Nanobody binding to a Terriglobus response regulator receiver domain

An arginine projects from a helix of the target, a response regulator receiver domain-containing protein from Terriglobus, with a glutamate beside it and a hydrophobic patch of methionine, leucine and phenylalanine nearby. The binder is a 118-residue nanobody. However plausible they look, all structures and binding effects here are computed, not measured.

Target sequence: MTRQRILIAEDYVRLAEAFRKLLEPEFEVLGIVSDGRTLLREAMLLRPDLITLDLSMPSFEVNEARRQLAEFAPHTKLLIVTMNEDPEIAASALSGWAHGYVLKKSASSELVHAVREVLAGRQYMTPRLVR

Starting nanobody sequence: QVQLQESGGGLVQPGGSLRLSCAASGSISFRDLVGWYRQVPGKERELVATITSSGRTFFADSARGRFTISRGNAKNTVYLQMNNLKPEDTAVYYCWSYDRGKFPTETWGQGTQVTVSS

This is the structural model for those sequences.
């Protein structure tokens, strides 16, 4: 059985490499993209099973990106990884277009589990945001 | 180095058809993605259709079912067949290619005008 395929979207290089190291033992990490224009093109080419997605990347417009990914990469799961701790923003994203929402400060302990949950078809939210 | 040249634009009545062509200069084939964007004055360019080196196609919702995209035999040409054209399709159409390489690069054509008007 082939490993599920992950694309990392994060413009901070050291953090992106840390995510890669966390995920590579279990998943095939296809690459790291650092801006919104490149993200769509790579998603179409590579057809990842899941993207870990930093909303603060350069050239990233949330509404544009979600529309384009829905149109051009409809099978790819989206796991937001962010510094934004606002529970209303997390809930809005999960109700509309994303499949998971993880805080960057929790990523070292949560990222692998969150990816497993989302790929299994479940939603994931960093626990402290749920309440 | 590589330049893209569009042709086939023009004036057409609603319901009509046009076939746009794009050729890459030199002897290299399109490698990763090639396709078409369009731009209406005052708006940003929007993706219309793409095709991969393996032949997979992707279409914007506005184009799906009316447009088809194909590669030429020499793999340095891409075509956009546009059927059942509507006034909303009026725009400058740009050929575009994307090469992943070590550093992803994009190449743009100069654009060809499509005008759909009675």
């Amino acid at each position: 059985m082939t490993r599920q395929r992950i694309l990392i979207a994060e413009d901070y290089v050291r953090l992106a490499e840390a995510f890669r190291k966390l995920l590579e033992p279990e998943f095939e990490v296809l690459g790291i993209v650092s801006d919104g224009r490149t993200l769509l093109r790579e998603a179409m080419l590579l057809r990842p099973d899941l993207i870990t997605l930093d909303l603060s990347m350069p050239s990233f417009e949330v509404n544009e990106a979600r529309r384009q990914l829905a149109e051009f990469a409809p099978h790819t799961k989206l796991l937001i990884v962010t510094m934004n701790e606002d529970p209303e923003i997390a809930a809005s994203a999960l109700s509309g277009w994303a499949h998971g929402y993880v805080l960057k400060k929790s990523a070292s302990s949560e990222l692998v589990h969150a990816v497993r949950e989302v790929l299994a078809g479940r939603q994931y939210m960093t626990p402290r945001l749920v309440r | 180095q590589v330049q893209l040249q569009e042709s086939g634009g023009g004036l057409v009545q609603p319901g009509g058809s046009l076939r746009l062509s794009c050729a890459a200069s030199g002897s290299i084939s399109f490698r990763d993605l090639v396709g078409w964007y369009r731009q209406v004055p005052g708006k940003e360019r929007e993706l219309v259709a793409t095709i991969t080196s393996s032949g997979r196609t992707f279409f914007a919702d506005s184009a799906r079912g009316r447009f088809t995209i194909s590669r030429g035999n020499a793999k340095n040409t891409v075509y956009l067949q546009m059927n059942n054209l509507k006034p909303e399709d009026t725009a400058v159409y740009y050929c575009w290619s994307y090469d992943r390489g070590k550093f992803p690069t994009e190449t743009w054509g100069q654009g060809t005008q499509v005008t759909v008007s009675s």

Numbering is sequential along each chain and follows no antibody scheme. Target residues are always marked as such, and all others are the nanobody's. Each design is made from and compared with the parent sequence, meaning the best one so far.

The likely effect of F103Y is that predicted binding gets neither stronger nor weaker. This CDR3 position makes no lasting contact with the target as either residue, so the added hydroxyl has no evident partner. F103 stays.

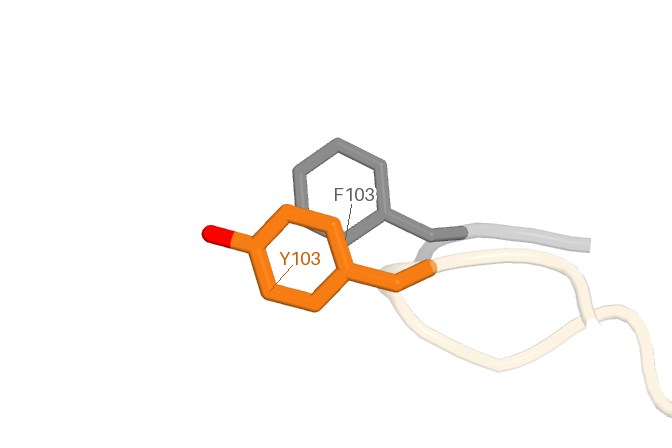
F103Y, with the old side chain gray and the new one orange; target residues, blue in close-ups, are too distant to be drawn here. Throughout, dashed lines are the polar contacts of just the one model drawn; the text goes by what most predictions agree on, which may be fewer bonds.

The model suggests that F59N with R100L leaves affinity far lower than before. In the parent sequence, R100 in CDR3 forms a salt bridge with target E42 and rests against target L45, while F59 in CDR2 only grazes target F72. The variant cannot be placed reliably on the target. Leucine cannot keep the salt bridge, a plausible cause, though losing the ring at 59 may also matter. Both mutations are dropped.

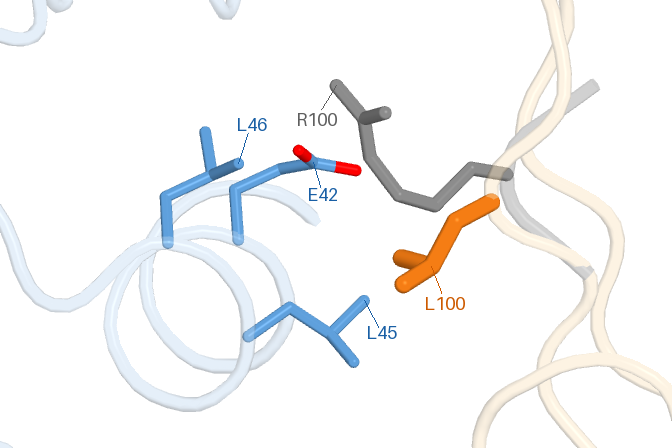
R100L overlaid on the parent pose, with target E42, L45 and L46.

R56Y with Y98E appears highly detrimental to predicted binding. R56 in CDR2 hydrogen bonds to the backbone of target M44 and L45. Y98 in CDR3 lies against target R41 and L45 and hydrogen bonds to target E42. No convincing complex emerges for the variant. Glutamate at 98 would remove the ring and bring a negative charge toward target E42, which may explain the loss, but neither mutation is tested alone. Neither is kept.

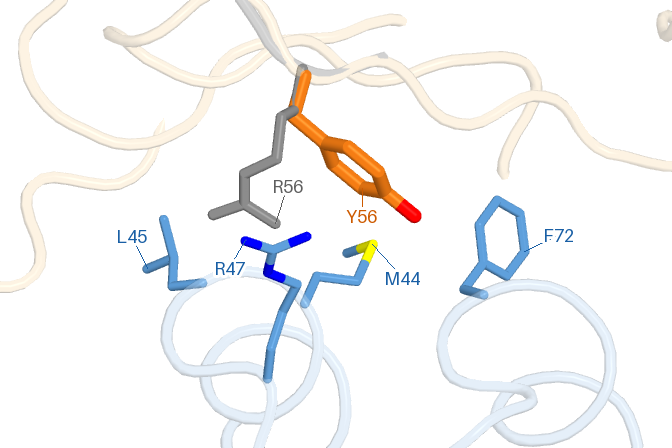
R56Y overlaid on the parent pose, with target M44, L45, R47 and F72.

For the R31K and E106D variant, we'd expect binding to be stronger than the parent sequence's. Position 31 in CDR1 has no steady contact before or after, and position 106 in CDR3 forms a salt bridge with target R41 as either acid. The shorter aspartate may hold that charge pair with less side-chain freedom, but the contacts do not show which mutation helps. Both are carried forward.

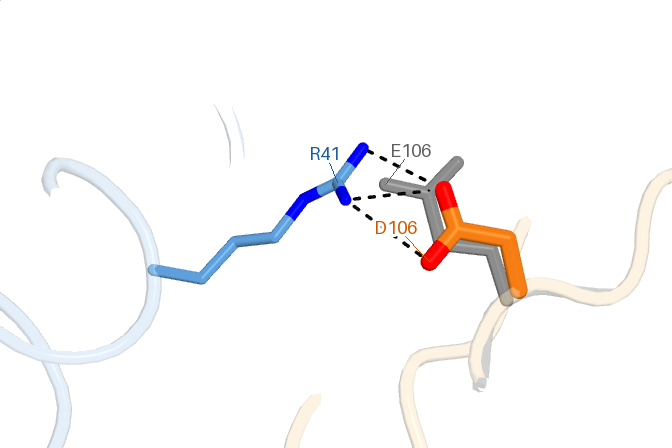
E106D beside target R41.

The likely effect of D32I with Y98A is that modelled binding gets much weaker. D32 in CDR1 sits against target L45 in the parent sequence, and the variant has no dependable pose. Isoleucine seems a reasonable neighbor for a leucine, so suspicion falls on alanine, which offers neither the ring nor the hydroxyl of Y98, although the effects are not separated. Both mutations are discarded.

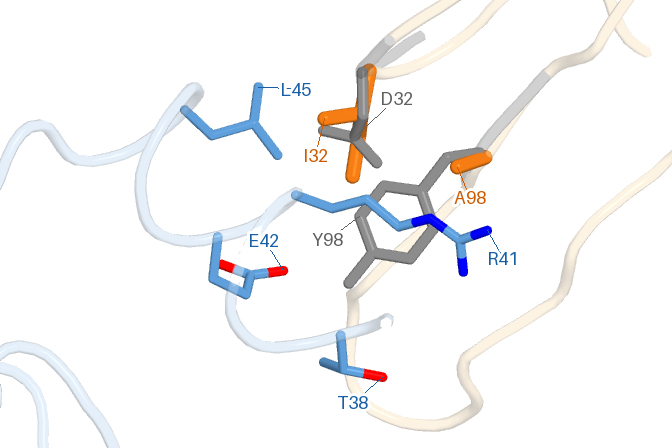
Y98A and D32I overlaid on the parent pose, with target T38, R41, E42 and L45.

The model suggests that I28F with K102R leaves affinity higher than before. Neither position, in CDR1 and CDR3 respectively, holds a contact with the target before or after. Elsewhere, T50 now settles against target M44, so a small adjustment of the loops is a possible, indirect explanation. Both mutations join the parent sequence.

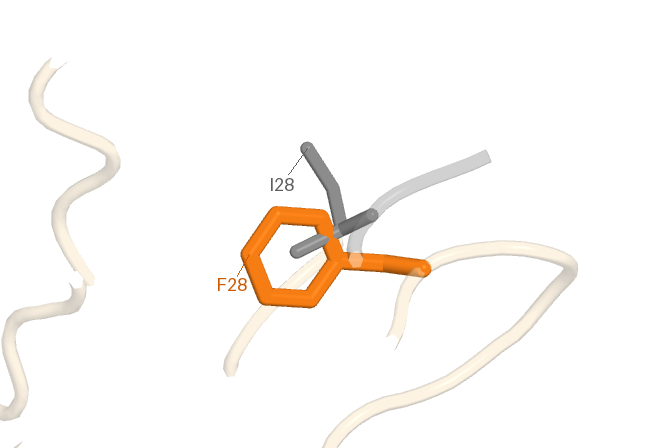
I28F, with no target residue near enough to draw.

Y98H with D106S appears very damaging to predicted binding. In the parent sequence, Y98 lies across target R41, E42 and L45, and D106 forms salt bridges with target R37 and R41. The model finds no trustworthy placement for the variant. Serine lacks the charge to pair with those arginines, and the smaller histidine may not reach the hydrogen bond to target E42. Either could be responsible, and neither is retained.

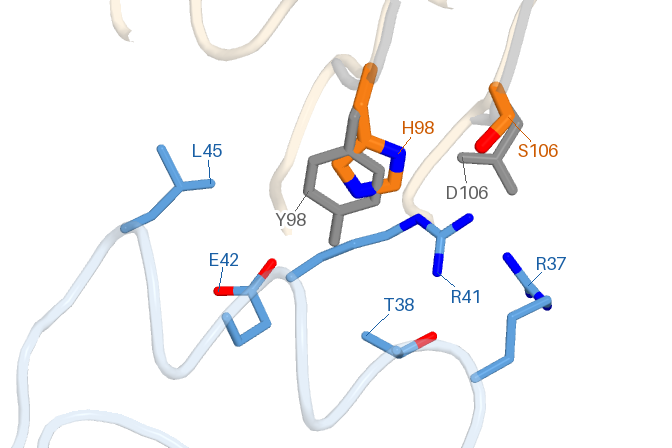
Y98H and D106S overlaid on the parent pose, with target R37, T38, R41, E42 and L45.

For the V34A variant, we'd expect binding on par with the parent sequence's. Neither valine nor alanine at this CDR1 position engages the target steadily, which fits the lack of effect. V34 stays.

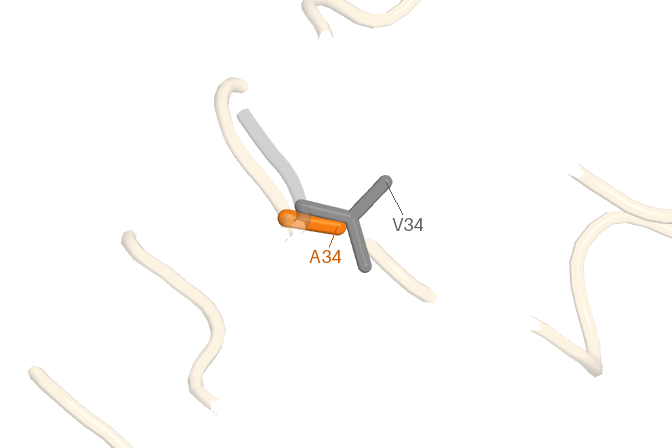
V34A, with no target residue within drawing range.

The likely effect of L33R with F58T is a large drop in predicted affinity. L33 in CDR1 nestles against target R41 and L45, and F58 in CDR2 against target M44 and F72. The variant's position on the target is uncertain. Arginine at 33 would put like charges together near target R41, while threonine at 58 would cover less of the hydrophobic patch, so both are plausible liabilities. The parent sequence is unchanged.

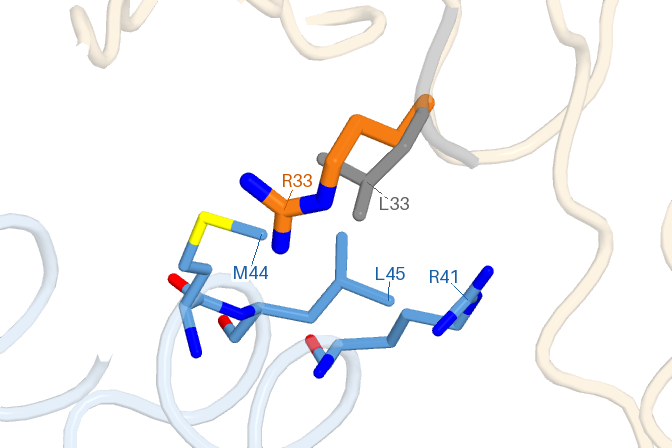
L33R overlaid on the parent pose, with target R41, M44 and L45.

The model suggests that V34S with D106E leaves affinity lower than before. Position 34 still has no steady contact, and glutamate at 106 keeps the salt bridges to target R37 and R41, so the contacts do not explain the decline. A preference for aspartate would agree with the earlier E106D design, but a polar serine at 34 could also unsettle the nanobody. Both mutations are dropped.

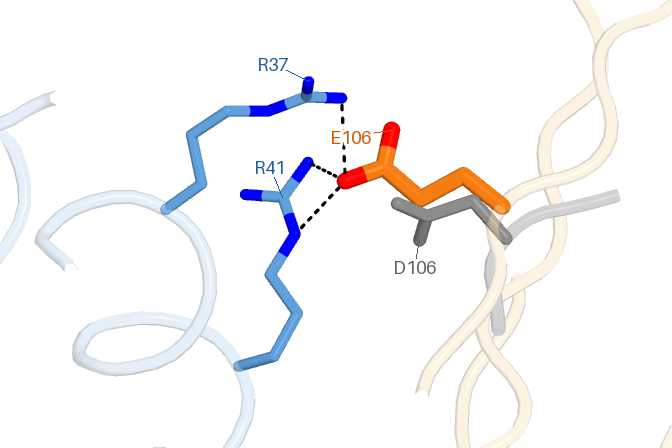
D106E beside target R37 and R41.

F58I appears beneficial to predicted binding. Isoleucine contacts target M44 and F72 just as phenylalanine does, and framework residue A60 now meets target F72 too. The smaller, branched side chain probably lets the surfaces sit closer while keeping the contact hydrophobic. As the only change, F58I earns the credit, and it enters the parent sequence.

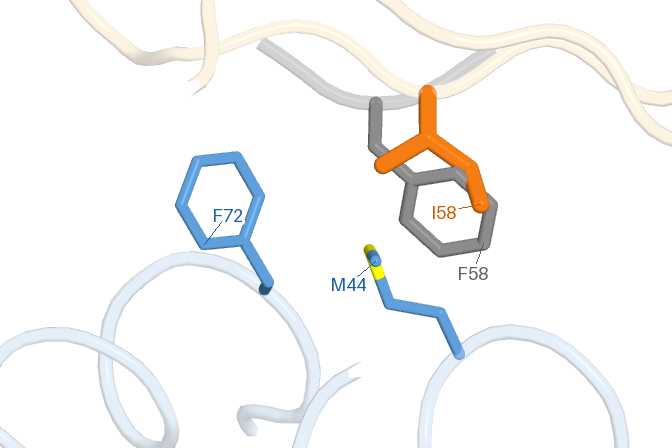
F58I beside target M44 and F72.

For the S53N and F103Y variant, we'd expect binding to be about the same as the parent sequence's. Neither position 53 in CDR2 nor position 103 makes a persistent contact, before or after, and the result echoes F103Y alone. Neither mutation is adopted.

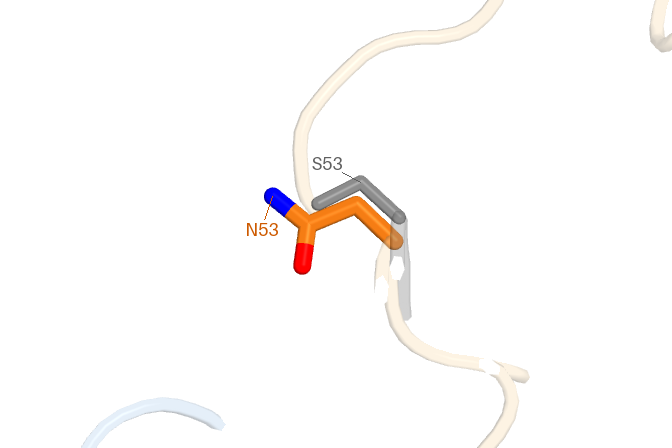
S53N, with no target residue close enough to show.

The likely effect of I58F with R102K is that computed binding gets much weaker. The restored phenylalanine still touches target M44 and F72, and position 102 still has no steady partner. However, packing is lost between A60 and target F72, Y98 and target E42, and P104 and target T38. Undoing F58I probably accounts for part of this, and the size of the drop hints that R102 helps indirectly. I58 and R102 stay.

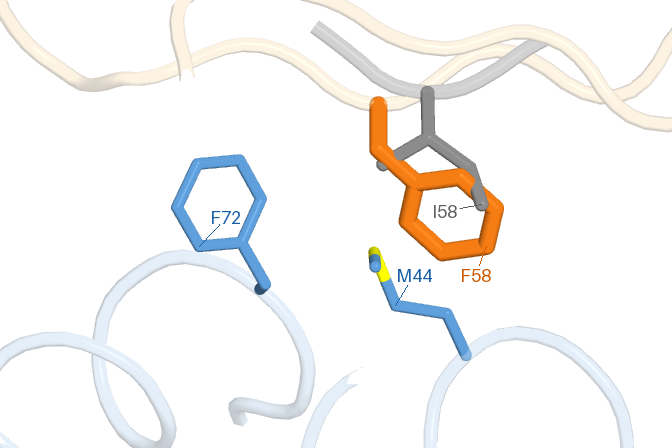
I58F beside target M44 and F72.

The model suggests that Y98H with P104T leaves affinity far lower than before. In the parent sequence, Y98 spans target R41, E42 and L45, while P104 leans on target T38 and may stiffen CDR3. No reliable complex is obtained for the variant. Every design replacing Y98 fares badly, which points to the tyrosine, although each carries a second mutation. Both changes are discarded.

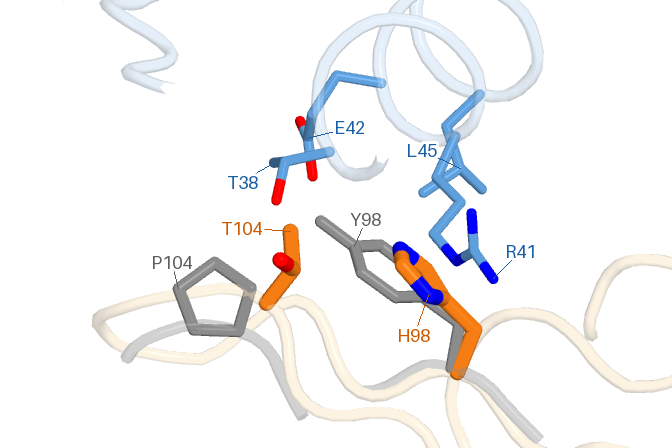
Y98H and P104T overlaid on the parent pose, with target T38, R41, E42 and L45.

T52A with R56W appears inconsequential for predicted binding. In CDR2, alanine at 52 only brushes target L45, where threonine rests against it. Tryptophan at 56 keeps contact with target R47 and removes the pairing of like charges, but gives up the hydrogen bonds to the backbone of target M44 and L45. L33 also gains contact with target M44. Gains and losses may cancel, and the parent sequence stands.

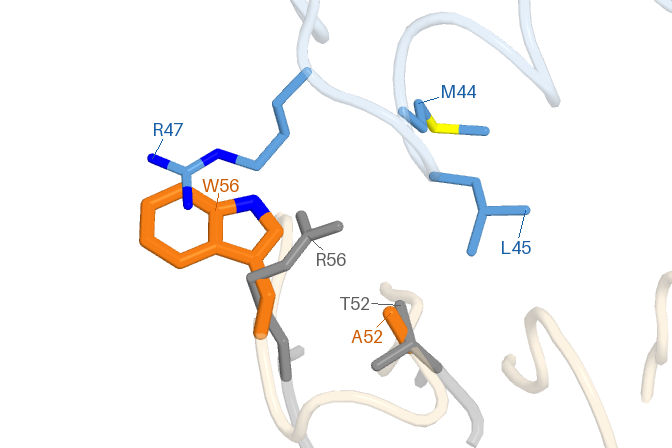
R56W and T52A with target M44, L45 and R47.

For the V34A and S54D variant, we'd expect binding to roughly match the parent sequence's. Neither position has a steady target contact in either form, so the new negative charge in CDR2 seems to find no partner. Neither mutation is kept.

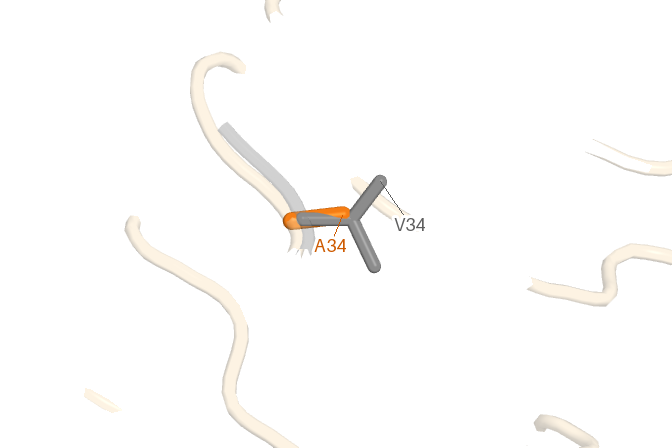
V34A, with the target too distant to be drawn.

The likely effect of T50L with F59Y is that predicted binding gets much weaker. In the parent sequence, these CDR2 residues only skim the target, T50 at target M44 and F59 at target F72, and the variant cannot be positioned with confidence. Such light contacts explain little. Leucine may crowd the interface, or position 59 may tolerate polar groups poorly, which would also fit the F59N design. Both mutations are dropped.

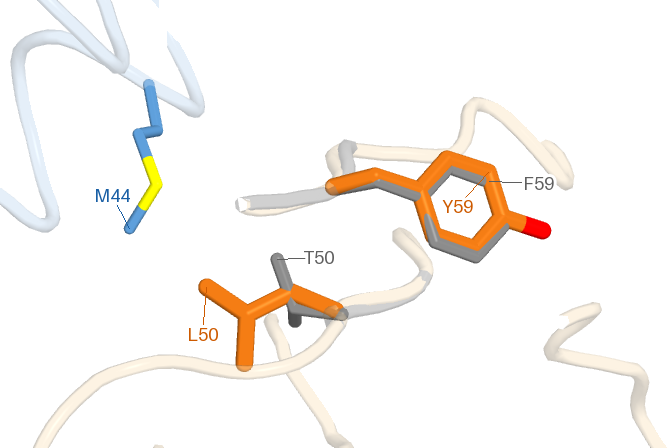
T50L and F59Y overlaid on the parent pose, with target M44.

The best design overall carries I28F, R31K, F58I, K102R and E106D. It is predicted to bind far better than the starting nanobody, and its interface is modelled with confidence.

Final nanobody sequence: QVQLQESGGGLVQPGGSLRLSCAASGSFSFKDLVGWYRQVPGKERELVATITSSGRTIFADSARGRFTISRGNAKNTVYLQMNNLKPEDTAVYYCWSYDRGRFPTDTWGQGTQVTVSS

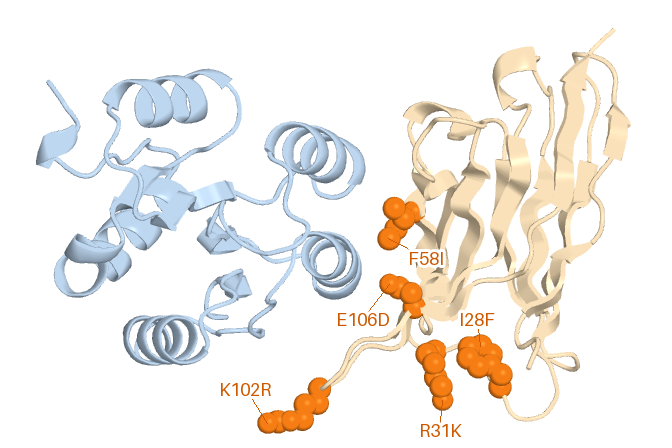
The whole final complex, with the target pale blue, the nanobody pale orange and side chains that differ from the start as orange spheres.

The predictions favor a binder that surrounds target R41 with an acid at 106, probably best as aspartate, a hydrogen bond from Y37, and packing from L33, W96 and Y98. Target E42 is served by the hydroxyl of Y98 and the positive charge of R100, and both residues also cover target L45. Target M44 and F72 suit aliphatic side chains at nanobody positions 47 and 58, with isoleucine preferred to phenylalanine at 58 and A60 alongside. Position 56 accepts arginine or, in the pairing tried, tryptophan. F28, K31 and R102 accompany predicted gains without steady contacts of their own.

The predictions disfavor designs that replace Y98, remove the charge at 100 or 106, put arginine at 33 or threonine at 58, or alter T50 and F59. Each of these warnings comes from paired mutations, so the blame on any single position remains an inference.